Editing a nanobody against a Pannonibacter aldolase

The target is 2,4-dihydroxyhept-2-ene-1,7-dioic acid aldolase from Pannonibacter, or possibly one domain of it. The site is largely helical, with a strand and nearby loops contributing, and it mixes charged and hydrophobic side chains.

Target sequence: MTTETTTLPTRRCIVETEKASRYLQQLCKHFQHKIPAEFDTEQGKITFPMGVCTLKAEGTRLTMDVTAADSAALDRLQDVVGSHFIRFAFREPQELSWQAA

Starting nanobody: QLQLVETGGGLVKPGGSLRLSCVVSGFTIRGYAMAWVRQAPGKELEWVSTIFAYRGRTYYEDSVRGRFTISTDNAKNTLYLQMSSLKPEDTAVYYCARDPDMIFAKIEDLDPWGQGTQVTVSS

Computed backbone of the complex, before any changes:
Amino acid sequence: MTTETTTLPTRRCIVETEKASRYLQQLCKHFQHKIPAEFDTEQGKITFPMGVCTLKAEGTRLTMDVTAADSAALDRLQDVVGSHFIRFAFREPQELSWQAA
Amino acid sequence: QLQLVETGGGLVKPGGSLRLSCVVSGFTIRGYAMAWVRQAPGKELEWVSTIFAYRGRTYYEDSVRGRFTISTDNAKNTLYLQMSSLKPEDTAVYYCARDPDMIFAKIEDLDPWGQGTQVTVSS
Repeated sequence: MTTETTTLPTRRCIVETEKASRYLQQLCKHFQHKIPAEFDTEQGKITFPMGVCTLKAEGTRLTMDVTAADSAALDRLQDVVGSHFIRFAFREPQELSWQAA
Repeated sequence: QLQLVETGGGLVKPGGSLRLSCVVSGFTIRGYAMAWVRQAPGKELEWVSTIFAYRGRTYYEDSVRGRFTISTDNAKNTLYLQMSSLKPEDTAVYYCARDPDMIFAKIEDLDPWGQGTQVTVSS
């Protein structure tokens, strides 16, 4: 018998902000003309060449998950998503922390 | 008024070293990927290196890996390229540029650009 299949690695960043939905929509809208992005006011999914970012806005909580095949791709996704968030959140500076999920 | 100004180019012998600087004004580099791109005489633009200033992660074209080091000084809003073990084929005008989309590292997507600094490697 083969071993159980593992899920793809995911890293998670949680940001507390009154603008959670605004940032979610801004991130998804920024990318949608270049790569597949689907979103509404509470959930988003951006499909990058190297993996997937999913977003959830729950009141004042923005959750950003990046999922990819290996750690190099995860590092790249964290850099892209994190840098864009930092750019858009310039009026409320943040220190982003990413954890294995 | 976005402005990128490169300095540090010059004439150097093979095996030598140079450090290029790119002073940035009009935006804060931490929210962007910053790149070095070069153009040798009669050749197309060639991507050299990118840094995501947010975490300092770096990427290099294969022919310069191990010889060139890209870095930033976020306090000075400045991008650097430390070049070592220089070869005649590194002769080019070197440009710094910003990558606003950060996905594909396509040269046509870079905006804005500096005016470039000449690097000449010859015996």

Residues are numbered sequentially along each chain, not by an antibody scheme. All edits are in the binder's antigen-binding loops, CDR1 to CDR3, and the starting nanobody is the first lead. Every structure and outcome here is a computed prediction, and none has been tested experimentally.

1. What happens on changing proline 100 to serine and lysine 106 to arginine, both in CDR3? Prediction: The design ranks better than the start and becomes the current lead. Ser100 keeps proline's backbone hydrogen bonds to target His84 and Arg87, and neither residue at 106 touches the target consistently. The contacts do not explain the gain.

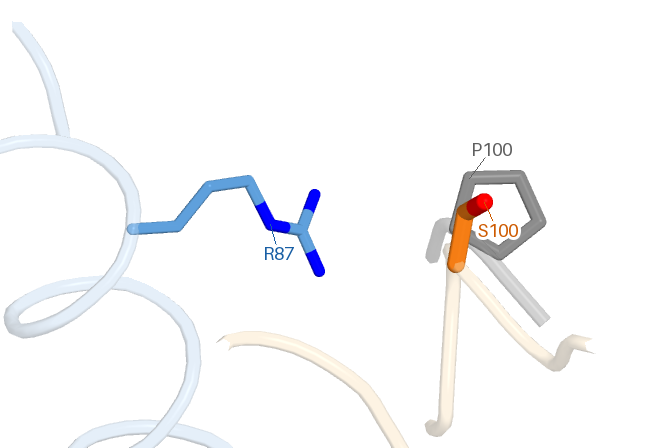
Proline 100 to serine beside target Arg87, with the old side chain gray, the new one orange and the target blue. Here and below, any dashes link polar atoms that lie close in one sampled model; a bond that most other predictions lack is treated as absent in the text.

2. What about aspartate 101 to asparagine, isoleucine 103 to leucine and aspartate 109 to tryptophan in CDR3? Prediction: It scores below the current lead. Asn101 trades a salt bridge with target Lys34 for packing there and a hydrogen bond to His30. Leu103 keeps target Phe48 but loses Phe31 and Pro49, while Trp109 settles against target Lys34. Binder Gly31 also loses its backbone bond to target Arg87.

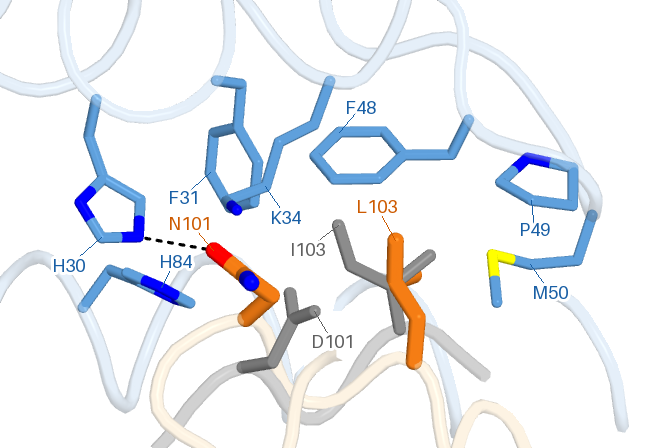
Isoleucine 103 to leucine and aspartate 101 to asparagine, near target His30, Lys34 and Phe48.

3. How does glycine 31 to isoleucine in CDR1 fare with aspartate 101 to asparagine? Prediction: The pair ranks far worse than the current lead. Ile31 rests against target Arg87 without glycine's backbone hydrogen bond. Asn101 gains a backbone bond to target His84 but gives up the Lys34 salt bridge, and binder Arg30 loses its bridge to target Glu95. The polar losses may outweigh the gains.

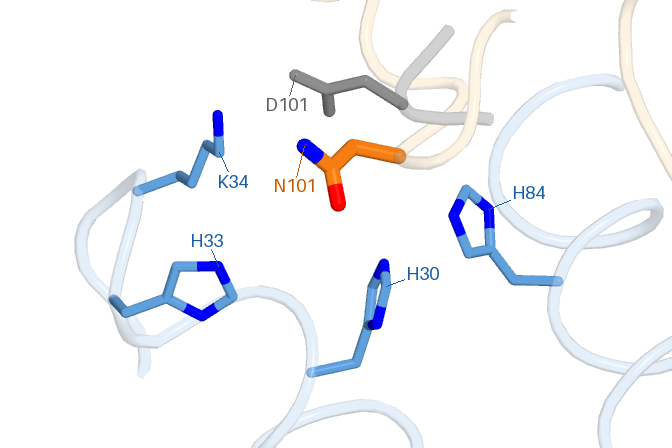
Aspartate 101 to asparagine, with target His30, Lys34 and His84.

4. What if glycine 31 to isoleucine accompanies isoleucine 103 to leucine and aspartate 109 to tryptophan? Prediction: This greatly underperforms the current lead in silico. Ile31 again swaps a backbone bond for packing against target Arg87, Leu103 retains only target Phe48, and Trp109 meets target Lys34. As in design 3, binder Arg30 leaves target Ile86 and Glu95, suggesting that isoleucine, branched close to the backbone, disturbs CDR1.

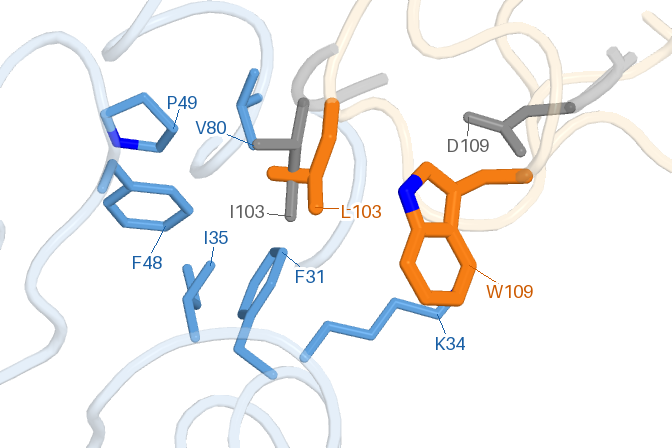
Isoleucine 103 to leucine and aspartate 109 to tryptophan, near target Lys34, Phe48 and Pro49.

5. What follows from phenylalanine 52 to histidine and arginine 55 to threonine in CDR2, plus methionine 102 to leucine in CDR3? Prediction: The result scores far below the current lead. His52 keeps target Asp79 but loses Arg76 and Val80, and neutral Thr55 cannot form arginine's salt bridge to that aspartate. Leu102 touches target Val80 instead of Ser83 and His84, and the backbone bond to Arg76 disappears. Binder Tyr54 also sheds contacts.

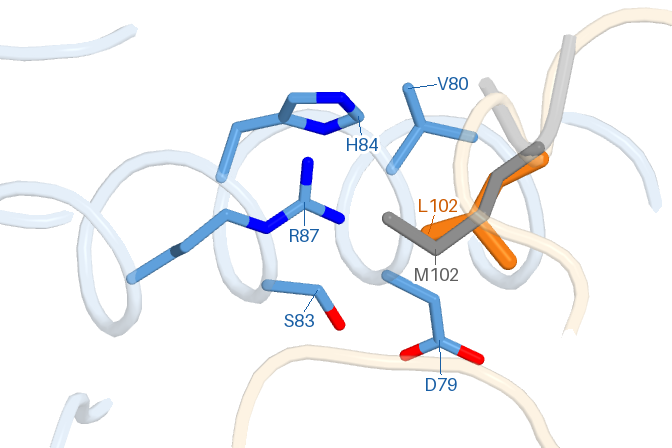
Methionine 102 to leucine, with target Val80, Ser83 and His84.

6. How do tyrosine 54 to alanine and arginine 55 to tryptophan in CDR2 fare with aspartate 101 to threonine? Prediction: They rank far worse than the current lead, and the binder cannot be placed reliably. Tyr54 lies against target Asp79, Gly82, Ser83, Ile86 and Leu96 and hydrogen-bonds to Gln78 and Trp98, a span alanine cannot cover. Removing the salt bridges to target Asp79 and Lys34 may add to the cost.

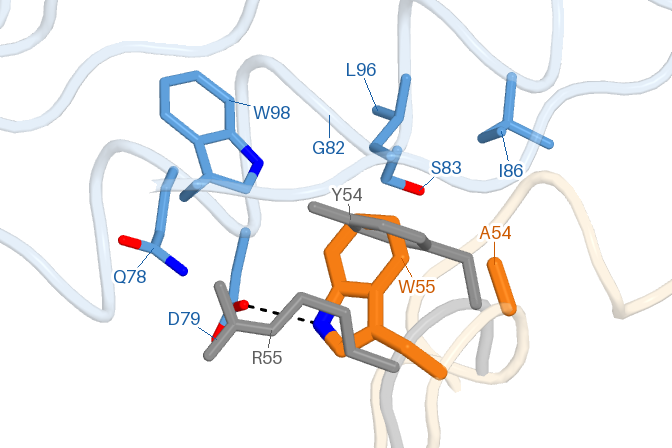
Tyrosine 54 to alanine and arginine 55 to tryptophan, near target Asp79, Ile86 and Trp98.

7. What about glycine 31 to leucine, phenylalanine 52 to serine and alanine 105 to leucine, one in each loop? Prediction: This outperforms the current lead in silico and replaces it. Leu31 keeps the backbone bond to target Arg87 while adding packing against Arg87 and Phe90. Ser52 exchanges aromatic packing for a hydrogen bond to target Asp79, whose carboxylate suits a hydroxyl, and Leu105 reaches target Arg76. Together these may offset the salt bridges lost by binder Arg30 and Arg55.

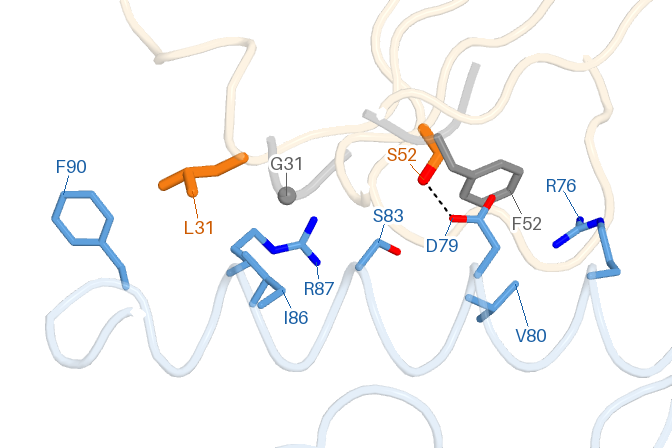
Phenylalanine 52 to serine and glycine 31 to leucine, near target Asp79, Arg87 and Phe90.

8. What comes of returning leucine 31 to glycine and serine 100 to proline, with phenylalanine 104 to tyrosine in CDR3? Prediction: The design ranks worse than the current lead. Backbone bonds at 31 and 100 persist, and Tyr104 still touches target Pro49. Glycine, however, has no side chain to lay against target Arg87 and Phe90, and binder Met102 loses its backbone bond to target Arg76. Either loss could contribute.

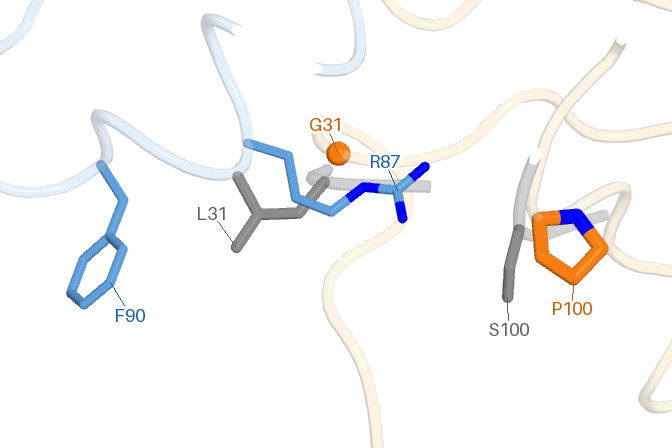
Serine 100 to proline and leucine 31 to glycine, with target Arg87 and Phe90.

9. What about serine 52 to phenylalanine, arginine 55 to serine and leucine 105 to glycine? Prediction: It scores far below the current lead. Phe52 covers target Asp79, Val80 and Ser83, while Ser55 takes over the hydrogen bond to Asp79 and drops arginine's bond to the target Leu96 backbone. Gly105 hardly reaches target Arg76, and binder Leu31 loses its packing, so the ring may be shifting the binder's seat.

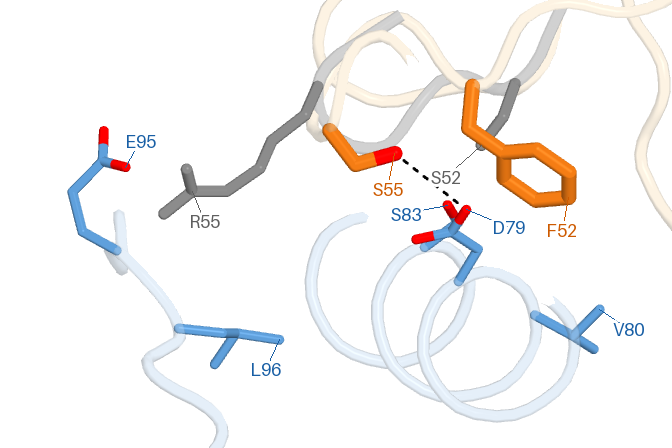
Serine 52 to phenylalanine and arginine 55 to serine, near target Asp79, Val80 and Leu96.

10. How do serine 52 to threonine, tyrosine 54 to threonine and serine 100 to leucine fare? Prediction: They underperform the current lead in silico by a wide margin. Thr52 touches target Asp79 without hydrogen-bonding, Thr54 keeps only target Ile86 from tyrosine's broad footprint, and Leu100 loses the backbone bond to target His84. Threonine is probably too short to stand in for the ring.

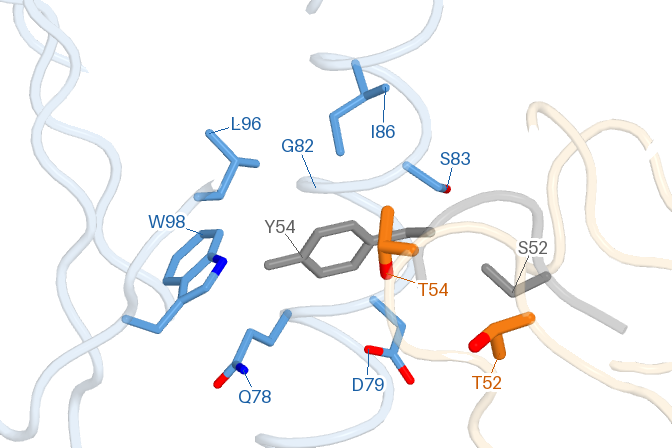
Tyrosine 54 to threonine and serine 52 to threonine, near target Asp79, Ile86 and Trp98.

11. What happens with aspartate 101 to serine, isoleucine 103 to arginine and aspartate 109 to glutamate? Prediction: The design ranks far worse than the current lead, with no dependable binding arrangement. In the lead, both aspartates pair with target Lys34, and Ile103 nestles among target Phe31, Lys34, Ile35 and Pro49. That mostly hydrophobic patch is likely a poor home for arginine's charge.

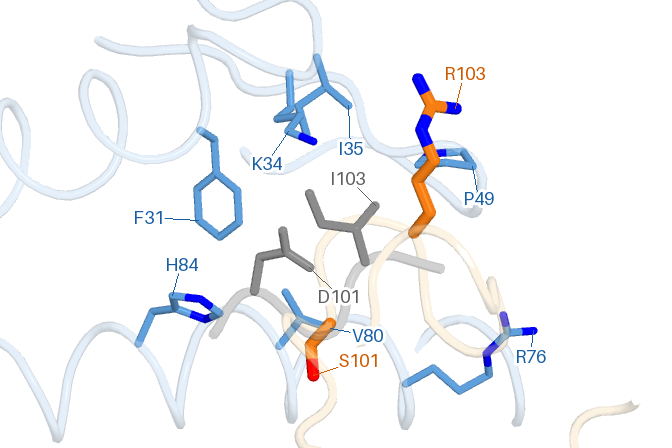
Isoleucine 103 to arginine and aspartate 101 to serine, near target Phe31, Lys34 and Ile35.

12. What about serine 52 to threonine with methionine 102 to tryptophan? Prediction: The pair scores far below the current lead. Trp102 extends methionine's packing from target Val80 to Arg76 and Asp79, but Thr52 only grazes Asp79. Binder Leu31 loses its packing and Tyr54 its bond to target Trp98, so added bulk here may displace contacts elsewhere.

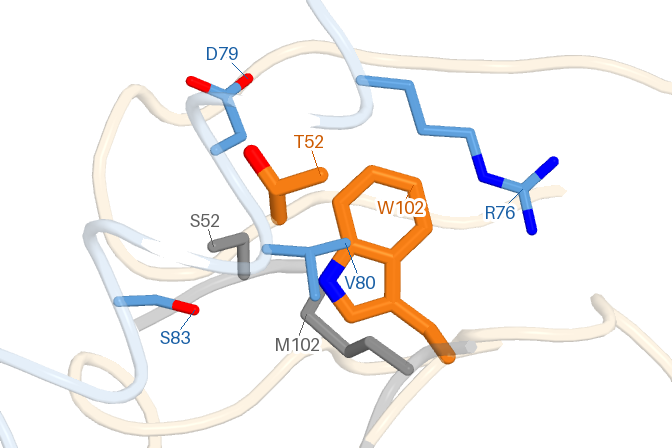
Methionine 102 to tryptophan and serine 52 to threonine, near target Arg76, Asp79 and Val80.

13. What follows from aspartate 101 to asparagine, isoleucine 103 to leucine and leucine 105 to proline? Prediction: This ranks far better and becomes the current lead. Asn101 gives up the salt bridge to target Lys34 but stays against it and hydrogen-bonds to His30. Leu103 narrows its contacts to target Ile35 and a newly reached Phe48. Pro105 leaves target Arg76, which now bonds to the backbone of binder Phe104 instead of 103. The first two edits also appear in design 2, so context evidently matters; proline may stiffen CDR3 in a shape that suits them.

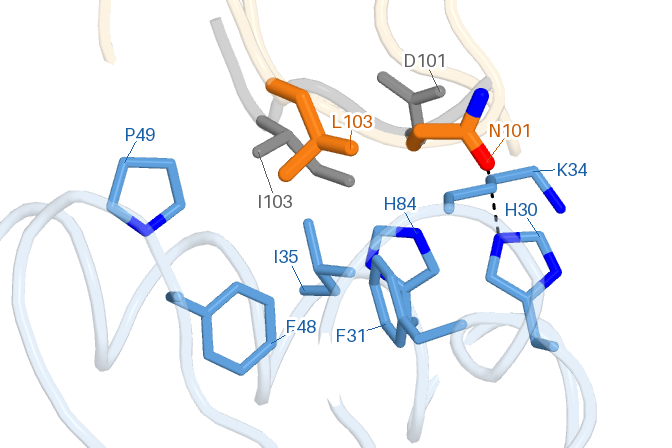
Isoleucine 103 to leucine and aspartate 101 to asparagine, near target His30, Ile35 and Phe48.

14. How does tyrosine 32 to tryptophan in CDR1 fare with phenylalanine 104 to aspartate? Prediction: It underperforms the current lead in silico. Trp32 lies against target Arg87 as tyrosine does. Asp104, despite its complementary charge, loses both the packing and the backbone bond to target Arg76, and binder Asn101 parts from target His30 and Lys34. The contacts suggest a loosened CDR3.

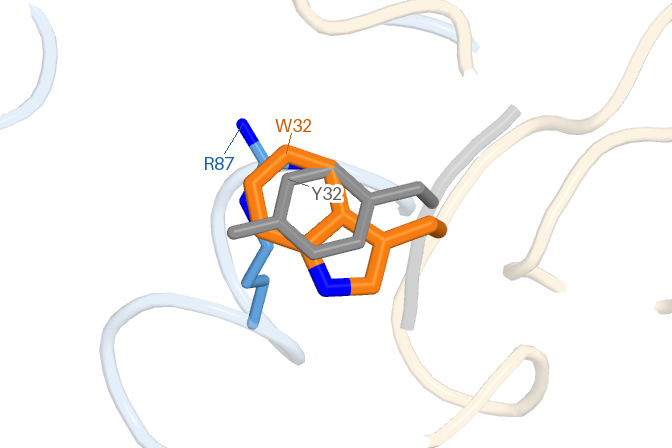
Tyrosine 32 to tryptophan, beside target Arg87.

15. What about serine 52 to asparagine and tyrosine 59 to tryptophan in CDR2, with leucine 103 to isoleucine? Prediction: The design scores far below the current lead, and its placement is uncertain. In the lead, Ser52 and Tyr59 hydrogen-bond to target Asp79, and Leu103 meets target Ile35 and Phe48. Larger side chains may crowd the aspartate, though the changed branching at 103 could also matter.

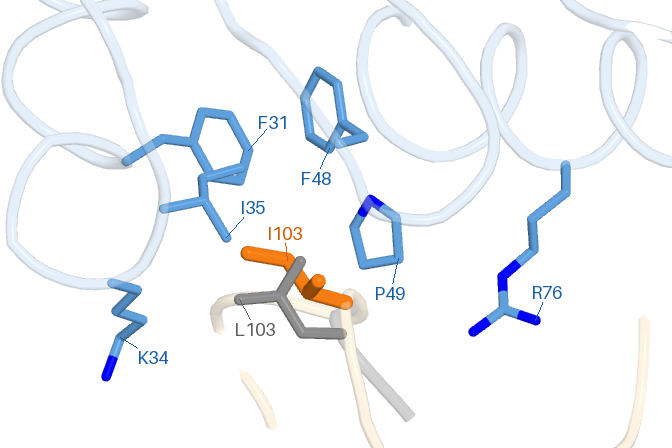
Leucine 103 to isoleucine, with target Phe31, Ile35 and Phe48.

16. What comes of arginine 55 to serine with asparagine 101 to aspartate? Prediction: They rank far worse than the current lead. Ser55 bonds to target Asp79, forfeiting arginine's salt bridge to Glu95 and bond to the Leu96 backbone. Asp101 regains the salt bridge to target Lys34, yet binder Ser100 loses target His30 and binder Met102 loses target His84. The restored charge pair apparently cannot compensate.

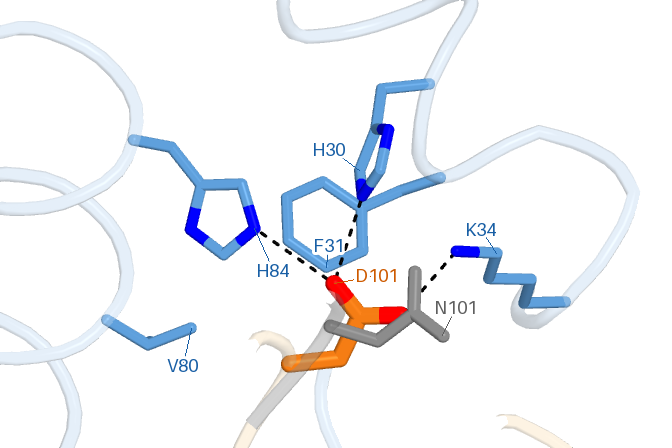
Asparagine 101 to aspartate, with target His30, Lys34 and His84.

17. How do tyrosine 32 to glutamine, methionine 102 to lysine and leucine 103 to glutamate fare? Prediction: They heavily underperform the current lead in silico and yield no trustworthy pose. The lead sets Tyr32 against target Arg87, Met102 against target Asp79, Val80 and His84, and Leu103 against target Ile35 and Phe48. Charges at 102 and 103 would probably have to shed water to fit there, which is costly.

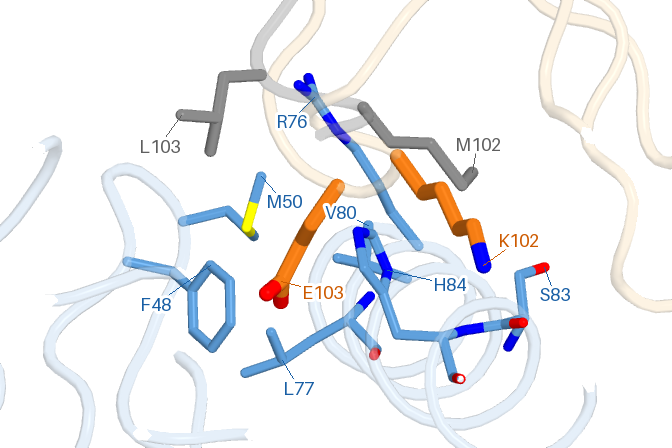
Leucine 103 to glutamate and methionine 102 to lysine, overlaid on the earlier design's pose near target Phe48, Val80 and His84.

18. What about asparagine 101 to glutamate, leucine 103 to isoleucine and phenylalanine 104 to tyrosine? Prediction: This scores far below the current lead. Glu101 still engages target His30 and Lys34, but Ile103 moves from target Ile35 and Phe48 to Pro49, and Tyr104 only brushes target Arg76. Even modest chemical changes, taken together, seem to upset the fit of CDR3.

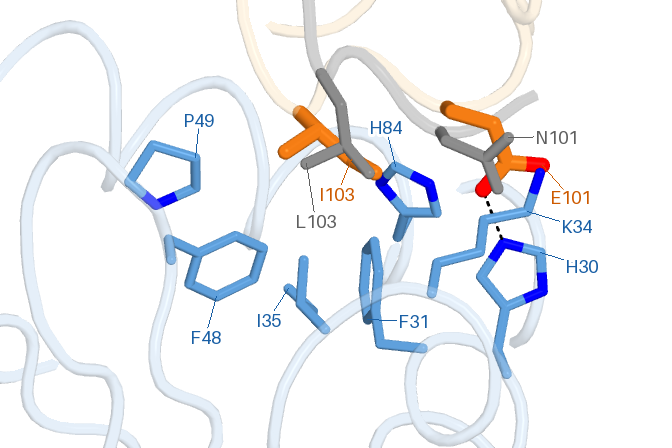
Asparagine 101 to glutamate and leucine 103 to isoleucine, near target His30, Lys34 and Pro49.

The best overall is design 13, which carries forward edits from designs 1 and 7. It ranks far better than the start and has a confidently predicted interface. Its new residues are Leu31, Ser52, Ser100, Asn101, Leu103, Pro105 and Arg106.

Final sequence: QLQLVETGGGLVKPGGSLRLSCVVSGFTIRLYAMAWVRQAPGKELEWVSTISAYRGRTYYEDSVRGRFTISTDNAKNTLYLQMSSLKPEDTAVYYCARDSNMLFPRIEDLDPWGQGTQVTVSS

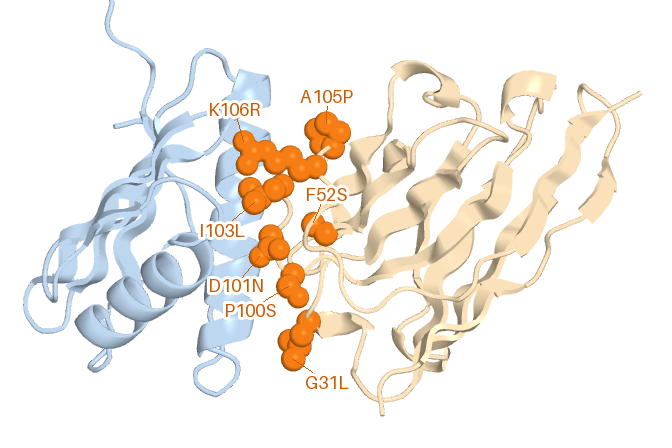
The whole final complex, with the target pale blue, the binder pale orange and side chains that differ from the start as orange spheres.

What does this target want from a binder? Edits always come in groups here, so preferences at single positions are inferences. In CDR1, the predictions favor Leu31 and an aromatic residue at 32 against target Arg87. In CDR2, they favor the hydroxyls of Ser52 and Tyr59 at target Asp79, the broad ring of Tyr54 over target Gly82, Ser83, Ile86 and Leu96, and a long, positive Arg55 reaching target Glu95.

In CDR3, they favor Ser100 with its backbone bonded to target His30, His84 and Arg87, and neutral Asn101 beside target His30 and Lys34. A hydrophobic stretch follows: Met102 at target Val80 and His84, Leu103 at target Ile35 and Phe48, and Phe104 at target Arg76. Asn101 and Leu103 come out ahead only alongside Pro105, so the three are best kept together.

The predictions disfavor charges at binder positions 102 to 104, larger replacements for Ser52, short side chains at 54 or 55, and isoleucine at 31. A new local contact is no guarantee of stronger predicted binding, especially when contacts elsewhere are lost.